# Changing a minibinder against an Activator of Hsp90 ATPase homologue domain

The target is the Activator of Hsp90 ATPase homologue 1/2-like C-terminal domain-containing protein from Alteromonadales.

Target sequence: MSNNIDSIVREVTFNAPIEQVWKAITCPEEIQLWFGSAASFELQQGEQGYFEWEEECEGRFAMRIETVSPPNYFAWRWMYQQDAVFDEATSTLVEWALTSTQSGGTQLTLTESGFAQTKHKQDNVKGWQQELADLEHYLN

Starting binder: SEEEERKEYEEVLRPILIEIAIRRFGMDEEEAEELVSKILKRMSLRVLRRFMKRYRKSPKGADEVREELVKIIREFEKQ

The two are predicted to dock like this:
């Protein structure tokens, strides 16, 4: 884990209520309808799973559930290298923070931290831009 | 065009989803079409491409897509 590369931070507001947004980002069956990958995991702290892409880079990216605090906070760690065994030391941390808005919608903050390589961050800046746009489409 | 591409992919996936909804979940035709239209409407073109690539890759890939679609319908039926 490197302290020298800044985190990615994205903020998005949805009209959807927090329970809908929570399910969209934590249920693998829903995740794979907006996220660019198939997802396979049990939603429980410490469980390992994977994301699997077909289009850009065919392979599996190992992940581990770090925290599940419904409906406000969900975090995982995942690998940059496809088909690698999960290794906490080289993984990055992805955090999803949700709060309800006064209008009944949801504010989401996505953070990814712990990048060891600038290229990894640069790739994921572009990736999250696409993924969050697709999540907005999915929830509307 | 992307509009034509989406239409092509939906024309492949729609009857598969409807068959699953009717045969595996006991829905009538109207219920199945309503649910399937809801599911397809929420899929981005990128997601449709992923399903189509896997579906067309091999008979095994097609079976895997069908089983994923079963899981998706099960999730949406609960709602």
């Amino acid at each position: 884990m490197s302290n020298n590369i800044d985190s990615i931070v994205r903020e998005v507001t949805f009209n959807a209520p927090i329970e809908q947004v929570w399910k969209a980002i934590t249920c693998p069956e829903e995740i794979q309808l907006w996220f660019g990958s198939a997802a396979s995991f049990e939603l429980q702290q410490g469980e390992q799973g994977y994301f699997e892409w077909e289009e850009e880079c065919e392979g599996r990216f190992a992940m581990r559930i770090e925290t599940v605090s419904p409906p406000n906070y969900f975090a995982w760690r995942w690998m940059y290298q496809q088909d690698a065994v999960f290794d906490e030391a080289t993984s990055t941390l992805v955090e999803w923070a949700l709060t309800s808005t006064q209008s009944g919608g949801t504010q989401l903050t996505l953070t990814e931290s712990g990048f060891a390589q600038t290229k990894h961050k640069q790739d994921n800046v572009k990736g999250w831009q696409q993924e969050l746009a697709d999540l907005e489409h999915y929830l509307n | 065009s992307e509009e034509e591409e989406r239409k092509e992919y939906e024309e492949v996936l729609r009857p598969i989803l409807i068959e699953i909804a009717i045969r595996r979940f006991g829905m009538d035709e109207e219920e199945a079409e309503e649910l399937v239209s809801k599911i397809l409407k929420r899929m981005s073109l990128r997601v449709l491409r992923r399903f189509m690539k896997r579906y067309r890759k091999s008979p095994k890939g097609a079976d895997e897509v069908r089983e994923e679609l079963v899981k998706i319908i099960r999730e949406f039926e609960k709602q």

All structures and binding outcomes here are computed predictions, not measurements.

## F51->M and R54->F

Problem: Binder F51 grazes target Q32, and binder R54 grazes target E54. Should this mutant be expected to bind worse than the best design so far, the starting binder?

Solution: Yes, far worse, with no reliable placement on the target. Such light contacts explain little, though phenylalanine may suit the acidic surroundings poorly. Neither change is kept.

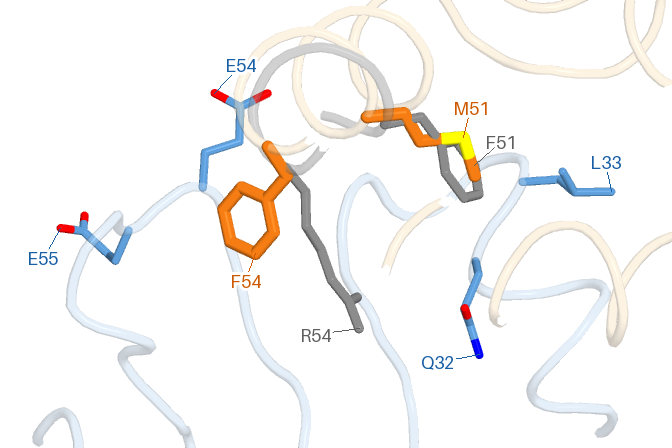
Binder R54->F and F51->M near target Q32 and E54, with old side chains gray, new ones orange and target residues blue. Only one of the repeated predictions is pictured each time, with dashes for its possible hydrogen bonds; a bond that most other predictions lack is treated as absent in the text.

## K57->L and E75->G

Problem: Binder K57 brushes target E54. Binder E75 forms a salt bridge with target K23 and packs against target C27 and E29. Does predicted binding survive intact?

Solution: No, it weakens sharply and the pose becomes uncertain, so both are dropped. Glycine gives up the side-chain contacts and may loosen helix 4, though leucine could also contribute.

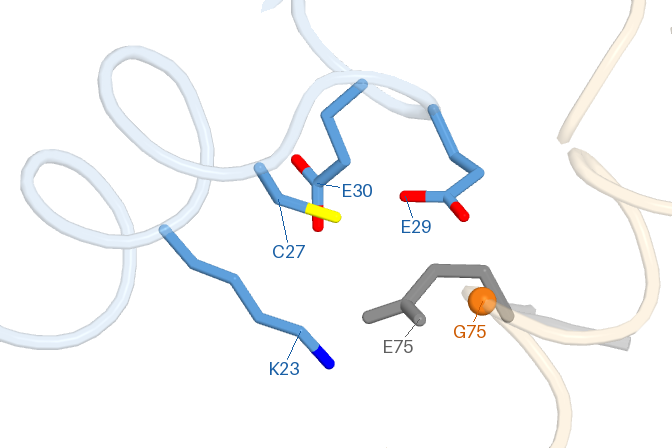
Binder E75->G near target K23, C27 and E29.

## R42->W and F76->T

Problem: Binder R42 rests on target Y138 and hydrogen-bonds to its backbone. Binder F76 lies against target L33 and Y138. Is the mutant predicted to bind worse?

Solution: Yes, much worse, without a dependable pose. Tryptophan lacks arginine's flexible reach and threonine offers less hydrophobic surface, so either could be responsible. Both are discarded.

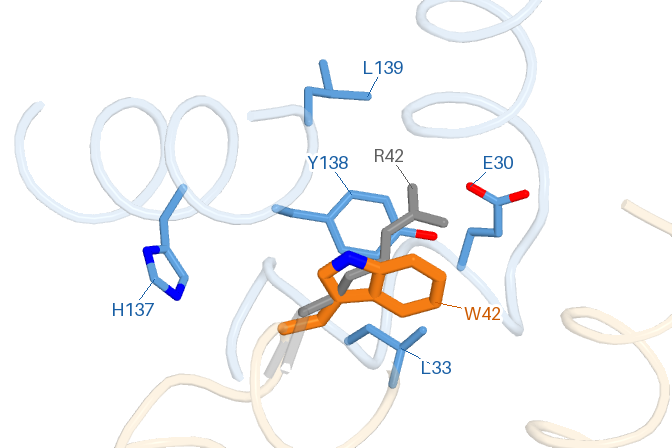
Binder R42->W near target H137 and Y138.

## R46->E and F51->H

Problem: Binder R46 touches target Q130 and forms salt bridges with target E131 and D134. Binder F51 just reaches target Q32. In choosing what to keep, should we expect worse binding?

Solution: Yes, far worse, and no clear pose emerges, so neither stays. Glutamate facing two acids probably brings repulsion, although the histidine's effect cannot be separated.

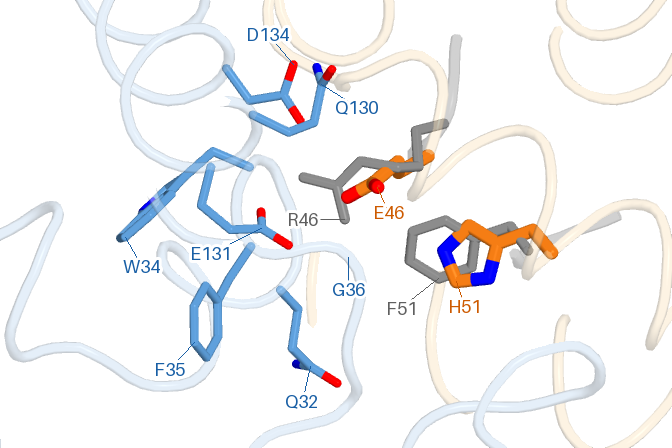
Binder R46->E and F51->H near target Q32, E131 and D134.

## R54->K and E75->R

Problem: Binder R54 skims target E54. Binder E75 pairs with target K23 but also sits near the like charges of target E29 and E30. Does modelled binding hold up?

Solution: Yes, it is about unchanged, and the starting binder stays. Binder K54 forms a salt bridge with target E54, and binder R75 with target E30. However, R75 lies near positive target K23, and binder R42 and E68 lose hydrogen bonds. Gains and losses plausibly cancel.

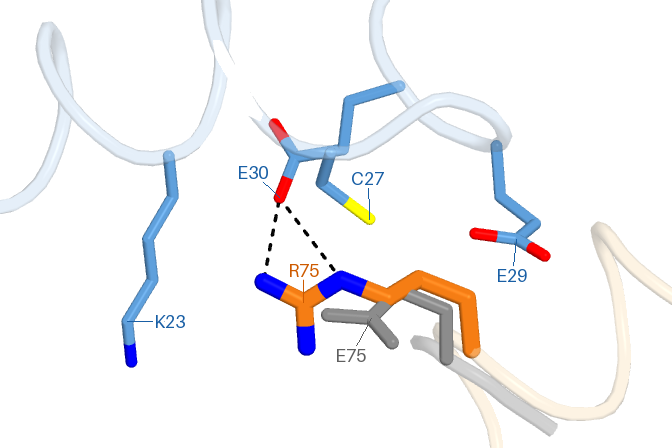
Binder E75->R near target K23, E29 and E30.

## R46->Q and R50->E

Problem: Binder R46 pairs with target E131 and D134. Binder R50 hydrogen-bonds to the backbone of target Q32 and leans on target S37 and E54. Will predicted binding be worse?

Solution: Yes, by a wide margin, with no trustworthy pose. Replacing two positive charges with a neutral and a negative one probably suits this acidic face badly. Both are rejected.

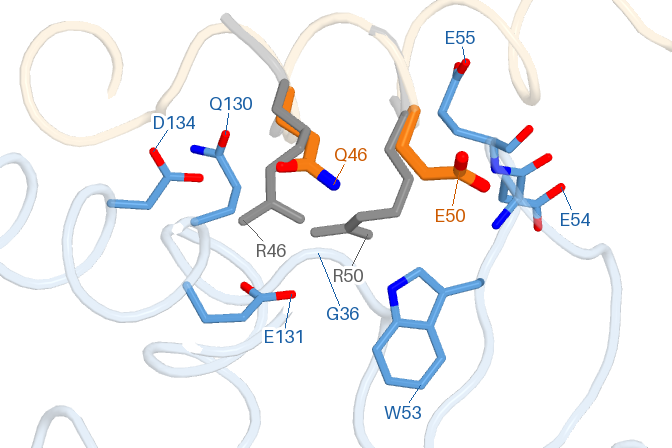
Binder R50->E and R46->Q, laid onto the earlier design's pose, near target E54, E131 and D134.

## K71->M and F76->R

Problem: Binder K71 lies against target E29, and binder F76 covers target L33 and Y138. Should we expect worse binding than from the best design so far?

Solution: Yes, much worse, with the placement unresolved, so neither is kept. Arginine puts charge on a hydrophobic patch, while methionine removes a positive charge beside an acid. Either may hurt.

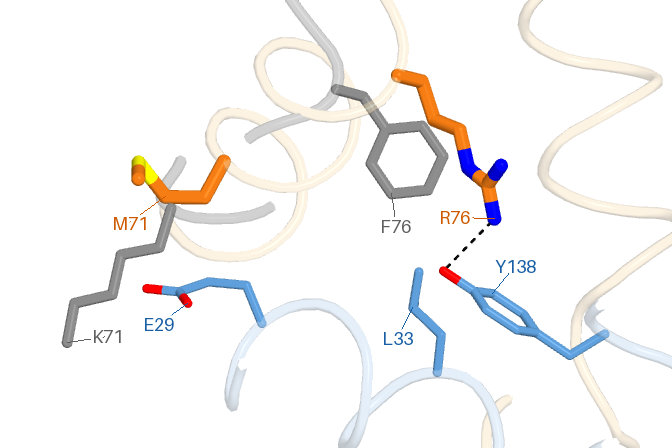
Binder F76->R and K71->M near target E29, L33 and Y138.

## K41->P and R54->Y

Problem: The backbone of binder K41 hydrogen-bonds to target H137, and binder R54 lightly touches target E54. Does predicted binding come through intact?

Solution: No, it weakens and the pose is in doubt. Proline may distort helix 2, and tyrosine removes a positive charge near an acid. Both are dropped.

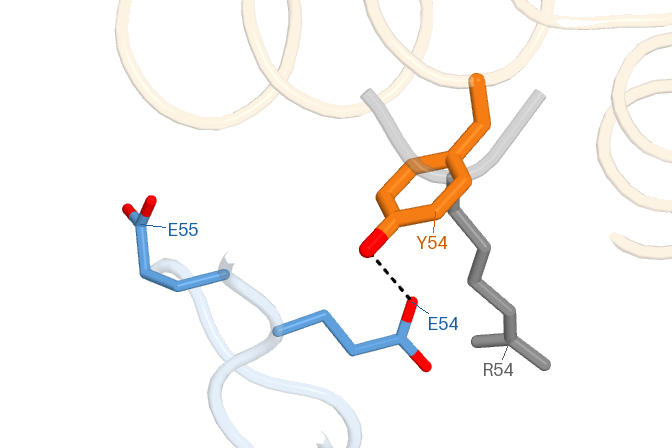
Binder R54->Y near target E54 and E55.

## R42->Q and S44->P

Problem: Binder R42 holds target Y138, while binder S44, in a loop, brushes target L33, D134 and H137. Is the mutant expected to bind worse?

Solution: Yes, far worse, with no convincing pose, so neither stays. Glutamine shortens the reach toward target Y138, and proline may force the loop into an unsuitable shape.

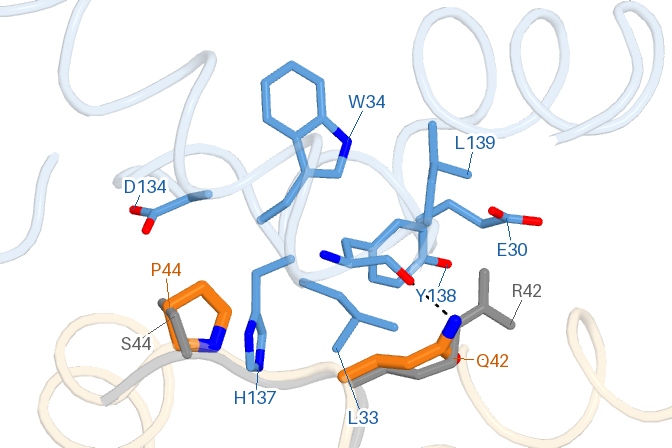
Binder R42->Q and S44->P near target L33, D134 and Y138.

## Q79->R

Problem: Binder Q79, the last residue, hydrogen-bonds to target E30. Before deciding whether to keep arginine, should we expect worse binding?

Solution: No, about the same, and the starting binder stays. A salt bridge to target E30 replaces the hydrogen bond, perhaps adding little at a mobile chain end.

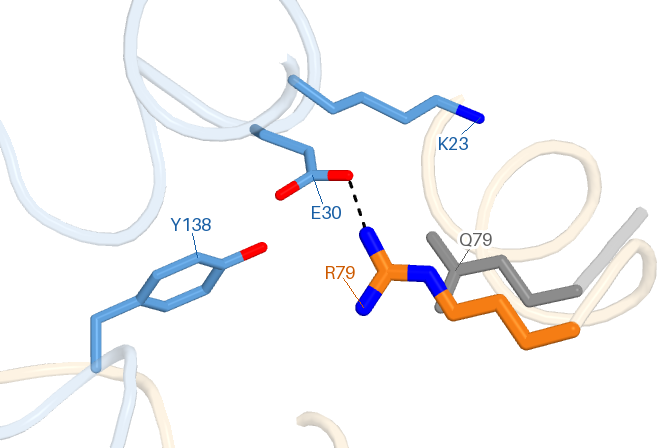
Binder Q79->R near target K23 and E30.

## V47->S

Problem: Binder V47, in helix 3, packs against target L33 and W34. Does predicted binding survive intact?

Solution: Yes, and it improves greatly, making this the best design so far. Binder S47 still touches target L33 and now hydrogen-bonds to the backbone of target Q32, L33, W34 and G36. Binder S44 gains a hydrogen bond to the backbone of target W34, and binder R50 moves its bond from the backbone of target Q32 to the side chain. The site looks hydrophobic, but a small hydroxyl apparently satisfies backbone groups that valine can only cover.

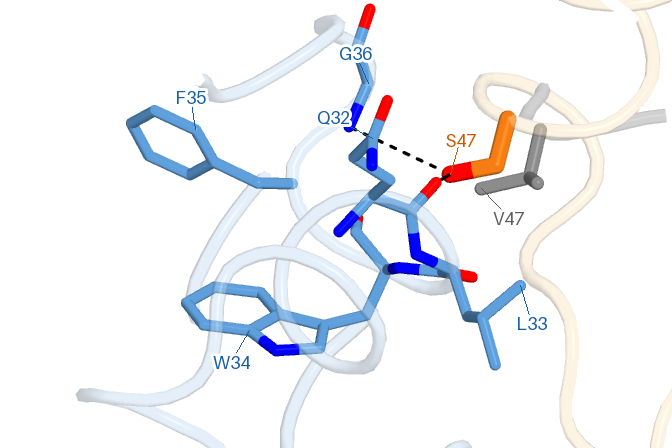
Binder V47->S near target Q32, L33, W34 and G36.

## K57->E and F76->M

Problem: Binder K57 now forms a salt bridge with target E58, and binder F76 rests on target L33. Is the mutant predicted to bind worse?

Solution: No, better, and both changes join V47->S in the best design so far. Binder M76 packs against target E30 as well as L33, while binder E57 loses the salt bridge and sits near negative target E54. Flexible methionine may fit well enough to offset that, but neither change is tested alone.

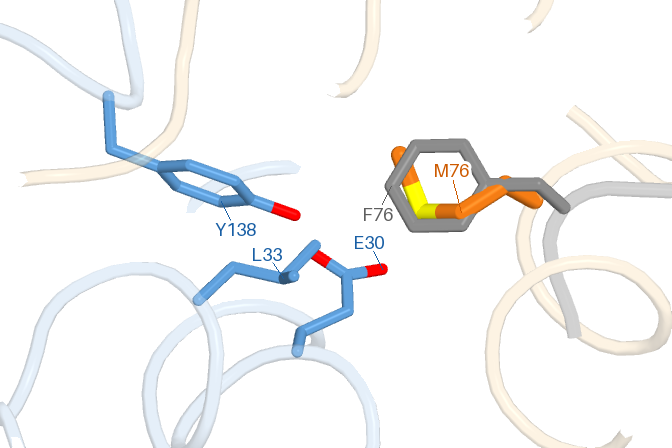
Binder F76->M near target E30, L33 and Y138.

## Y9->K and R54->K

Problem: Binder Y9, in helix 1, has no lasting target contact. Binder R54 now forms a salt bridge with target E54. Should we expect worse binding than from the best design so far?

Solution: Yes, far worse, with no reliable pose, so both are discarded. Lysine at binder position 54 is tolerated alongside E75->R, which casts suspicion on Y9->K, perhaps through the binder's own fold.

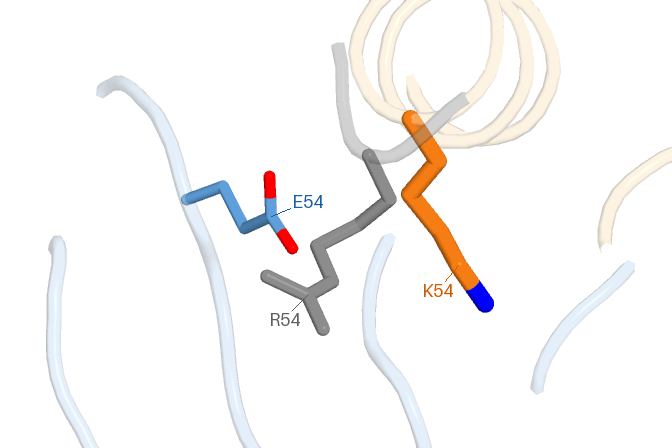
Binder R54->K beside target E54.

## R23->E and R56->E

Problem: Neither binder R23 nor binder R56 touches the target consistently. Does modelled binding withstand both charge reversals?

Solution: Yes, it is essentially unchanged, and neither is adopted. The glutamates make no regular contact either, suggesting that charge matters mainly at the interface.

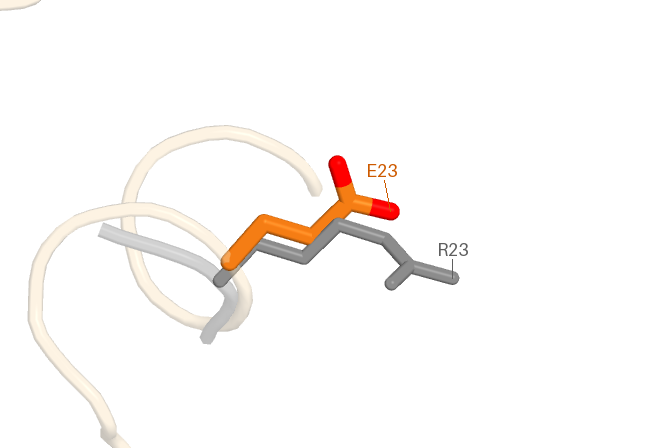
Binder R23->E, with no target residue close enough to draw.

## R54->K and P59->E

Problem: Binder R54 pairs with target E54, while binder P59 has no stable target contact. Will predicted binding be worse?

Solution: No, about equal, and neither is carried forward. Binder K54 only grazes target E54, and binder E59 stays clear. That salt bridge seems dispensable, which again points to Y9->K for the earlier loss.

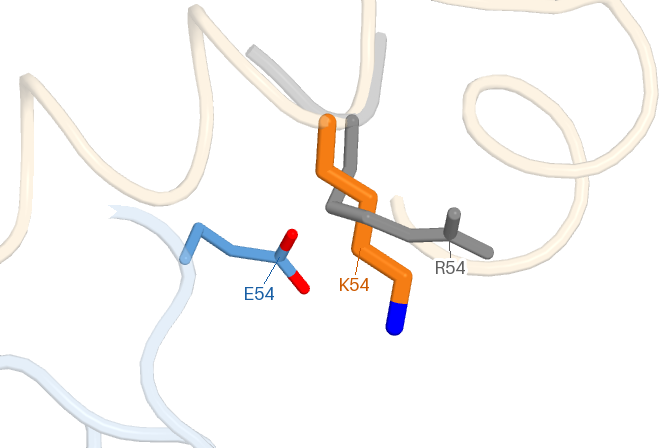
Binder R54->K next to target E54.

## E75->F

Problem: Binder E75 pairs with target K23 and packs against target C27 and E29. In weighing this mutant, should we expect worse binding?

Solution: Yes, worse, so glutamate stays. Binder F75 touches target C27, E29 and E30 but forms no salt bridge. Binder M76 loses target L33, and binder Q79 its hydrogen bond to target E30. This charged patch seems to prefer a charged partner, as either glutamate or arginine provides.

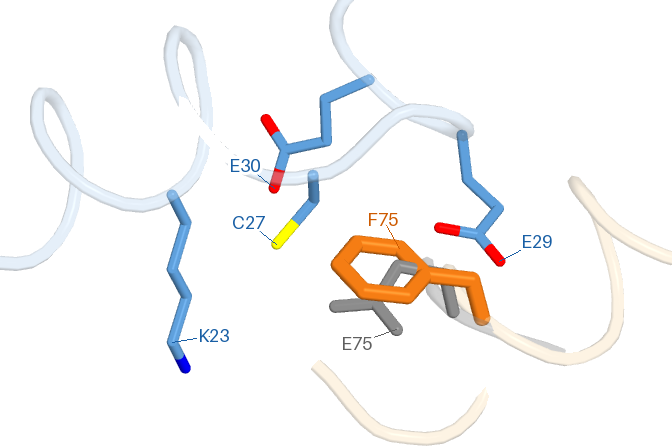
Binder E75->F near target K23, C27, E29 and E30.

## E34->K

Problem: Binder E34, in helix 2, makes no persistent target contact. Does predicted binding remain intact?

Solution: Yes, it is much the same, and the change is not kept. Lysine also stays off the target, so its charge probably has little to act on.

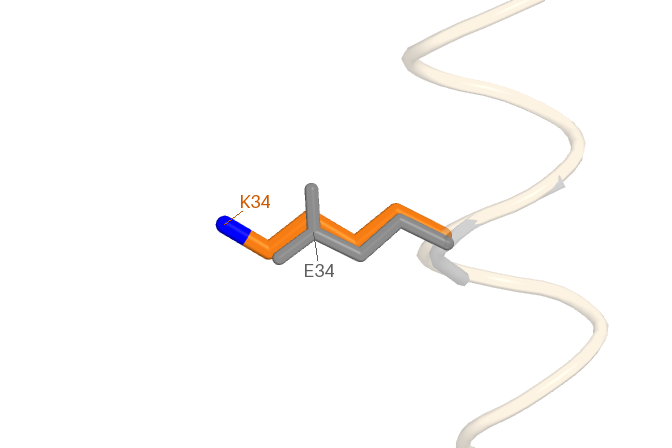
Binder E34->K, with no target residue near enough to show.

## R42->D and E75->T

Problem: Binder R42 hydrogen-bonds to the backbone of target Y138, and binder E75 pairs with target K23. Is the mutant predicted to bind worse?

Solution: Yes, far worse, and both are rejected. Binder D42 touches target Y138 without the hydrogen bond, and binder T75 retains only target E29. Binder K53 gains a salt bridge to target E58, but binder I39 and S44 lose target L33 and W34, respectively. Both new side chains may be too short.

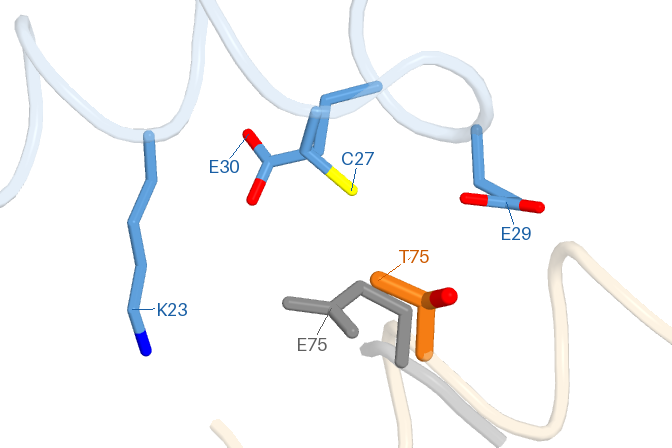
Binder E75->T near target K23, C27 and E29.

## What this target wants from a binder

The best design overall carries V47->S, K57->E and F76->M. It has a confidently modelled interface and is predicted to bind far better than the starting binder.

Final binder: SEEEERKEYEEVLRPILIEIAIRRFGMDEEEAEELVSKILKRMSLRSLRRFMKRYRESPKGADEVREELVKIIREMEKQ

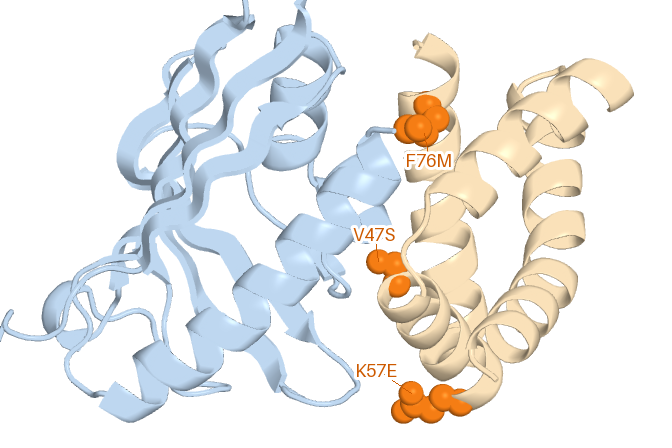
The final complex, with the target pale blue, the binder pale orange and the changed side chains as orange spheres.

The predictions favor a small hydrogen-bonding side chain at binder position 47, facing the target backbone from Q32 to G36, with binder S44 bonding alongside. They favor hydrophobic cover for target L33, here from binder I39, M43, I72 and M76.

Around that center, they favor long, charged side chains: binder R46 for target E131 and D134, binder R50 for target Q32 and E54, and binder R42 for target Y138. Binder position 75 takes glutamate or, apparently, arginine. Binder positions 54 and 79 allow some variation, and charge reversals at 23, 34 and 56 make little predicted difference.

The predictions argue against phenylalanine at binder position 75. With less certainty, because these changes come in pairs, they also disfavor losing the arginines at binder positions 42, 46 and 50, short residues at 75, polar ones at 76, proline at 41 or 44, and replacing binder Y9 or F51.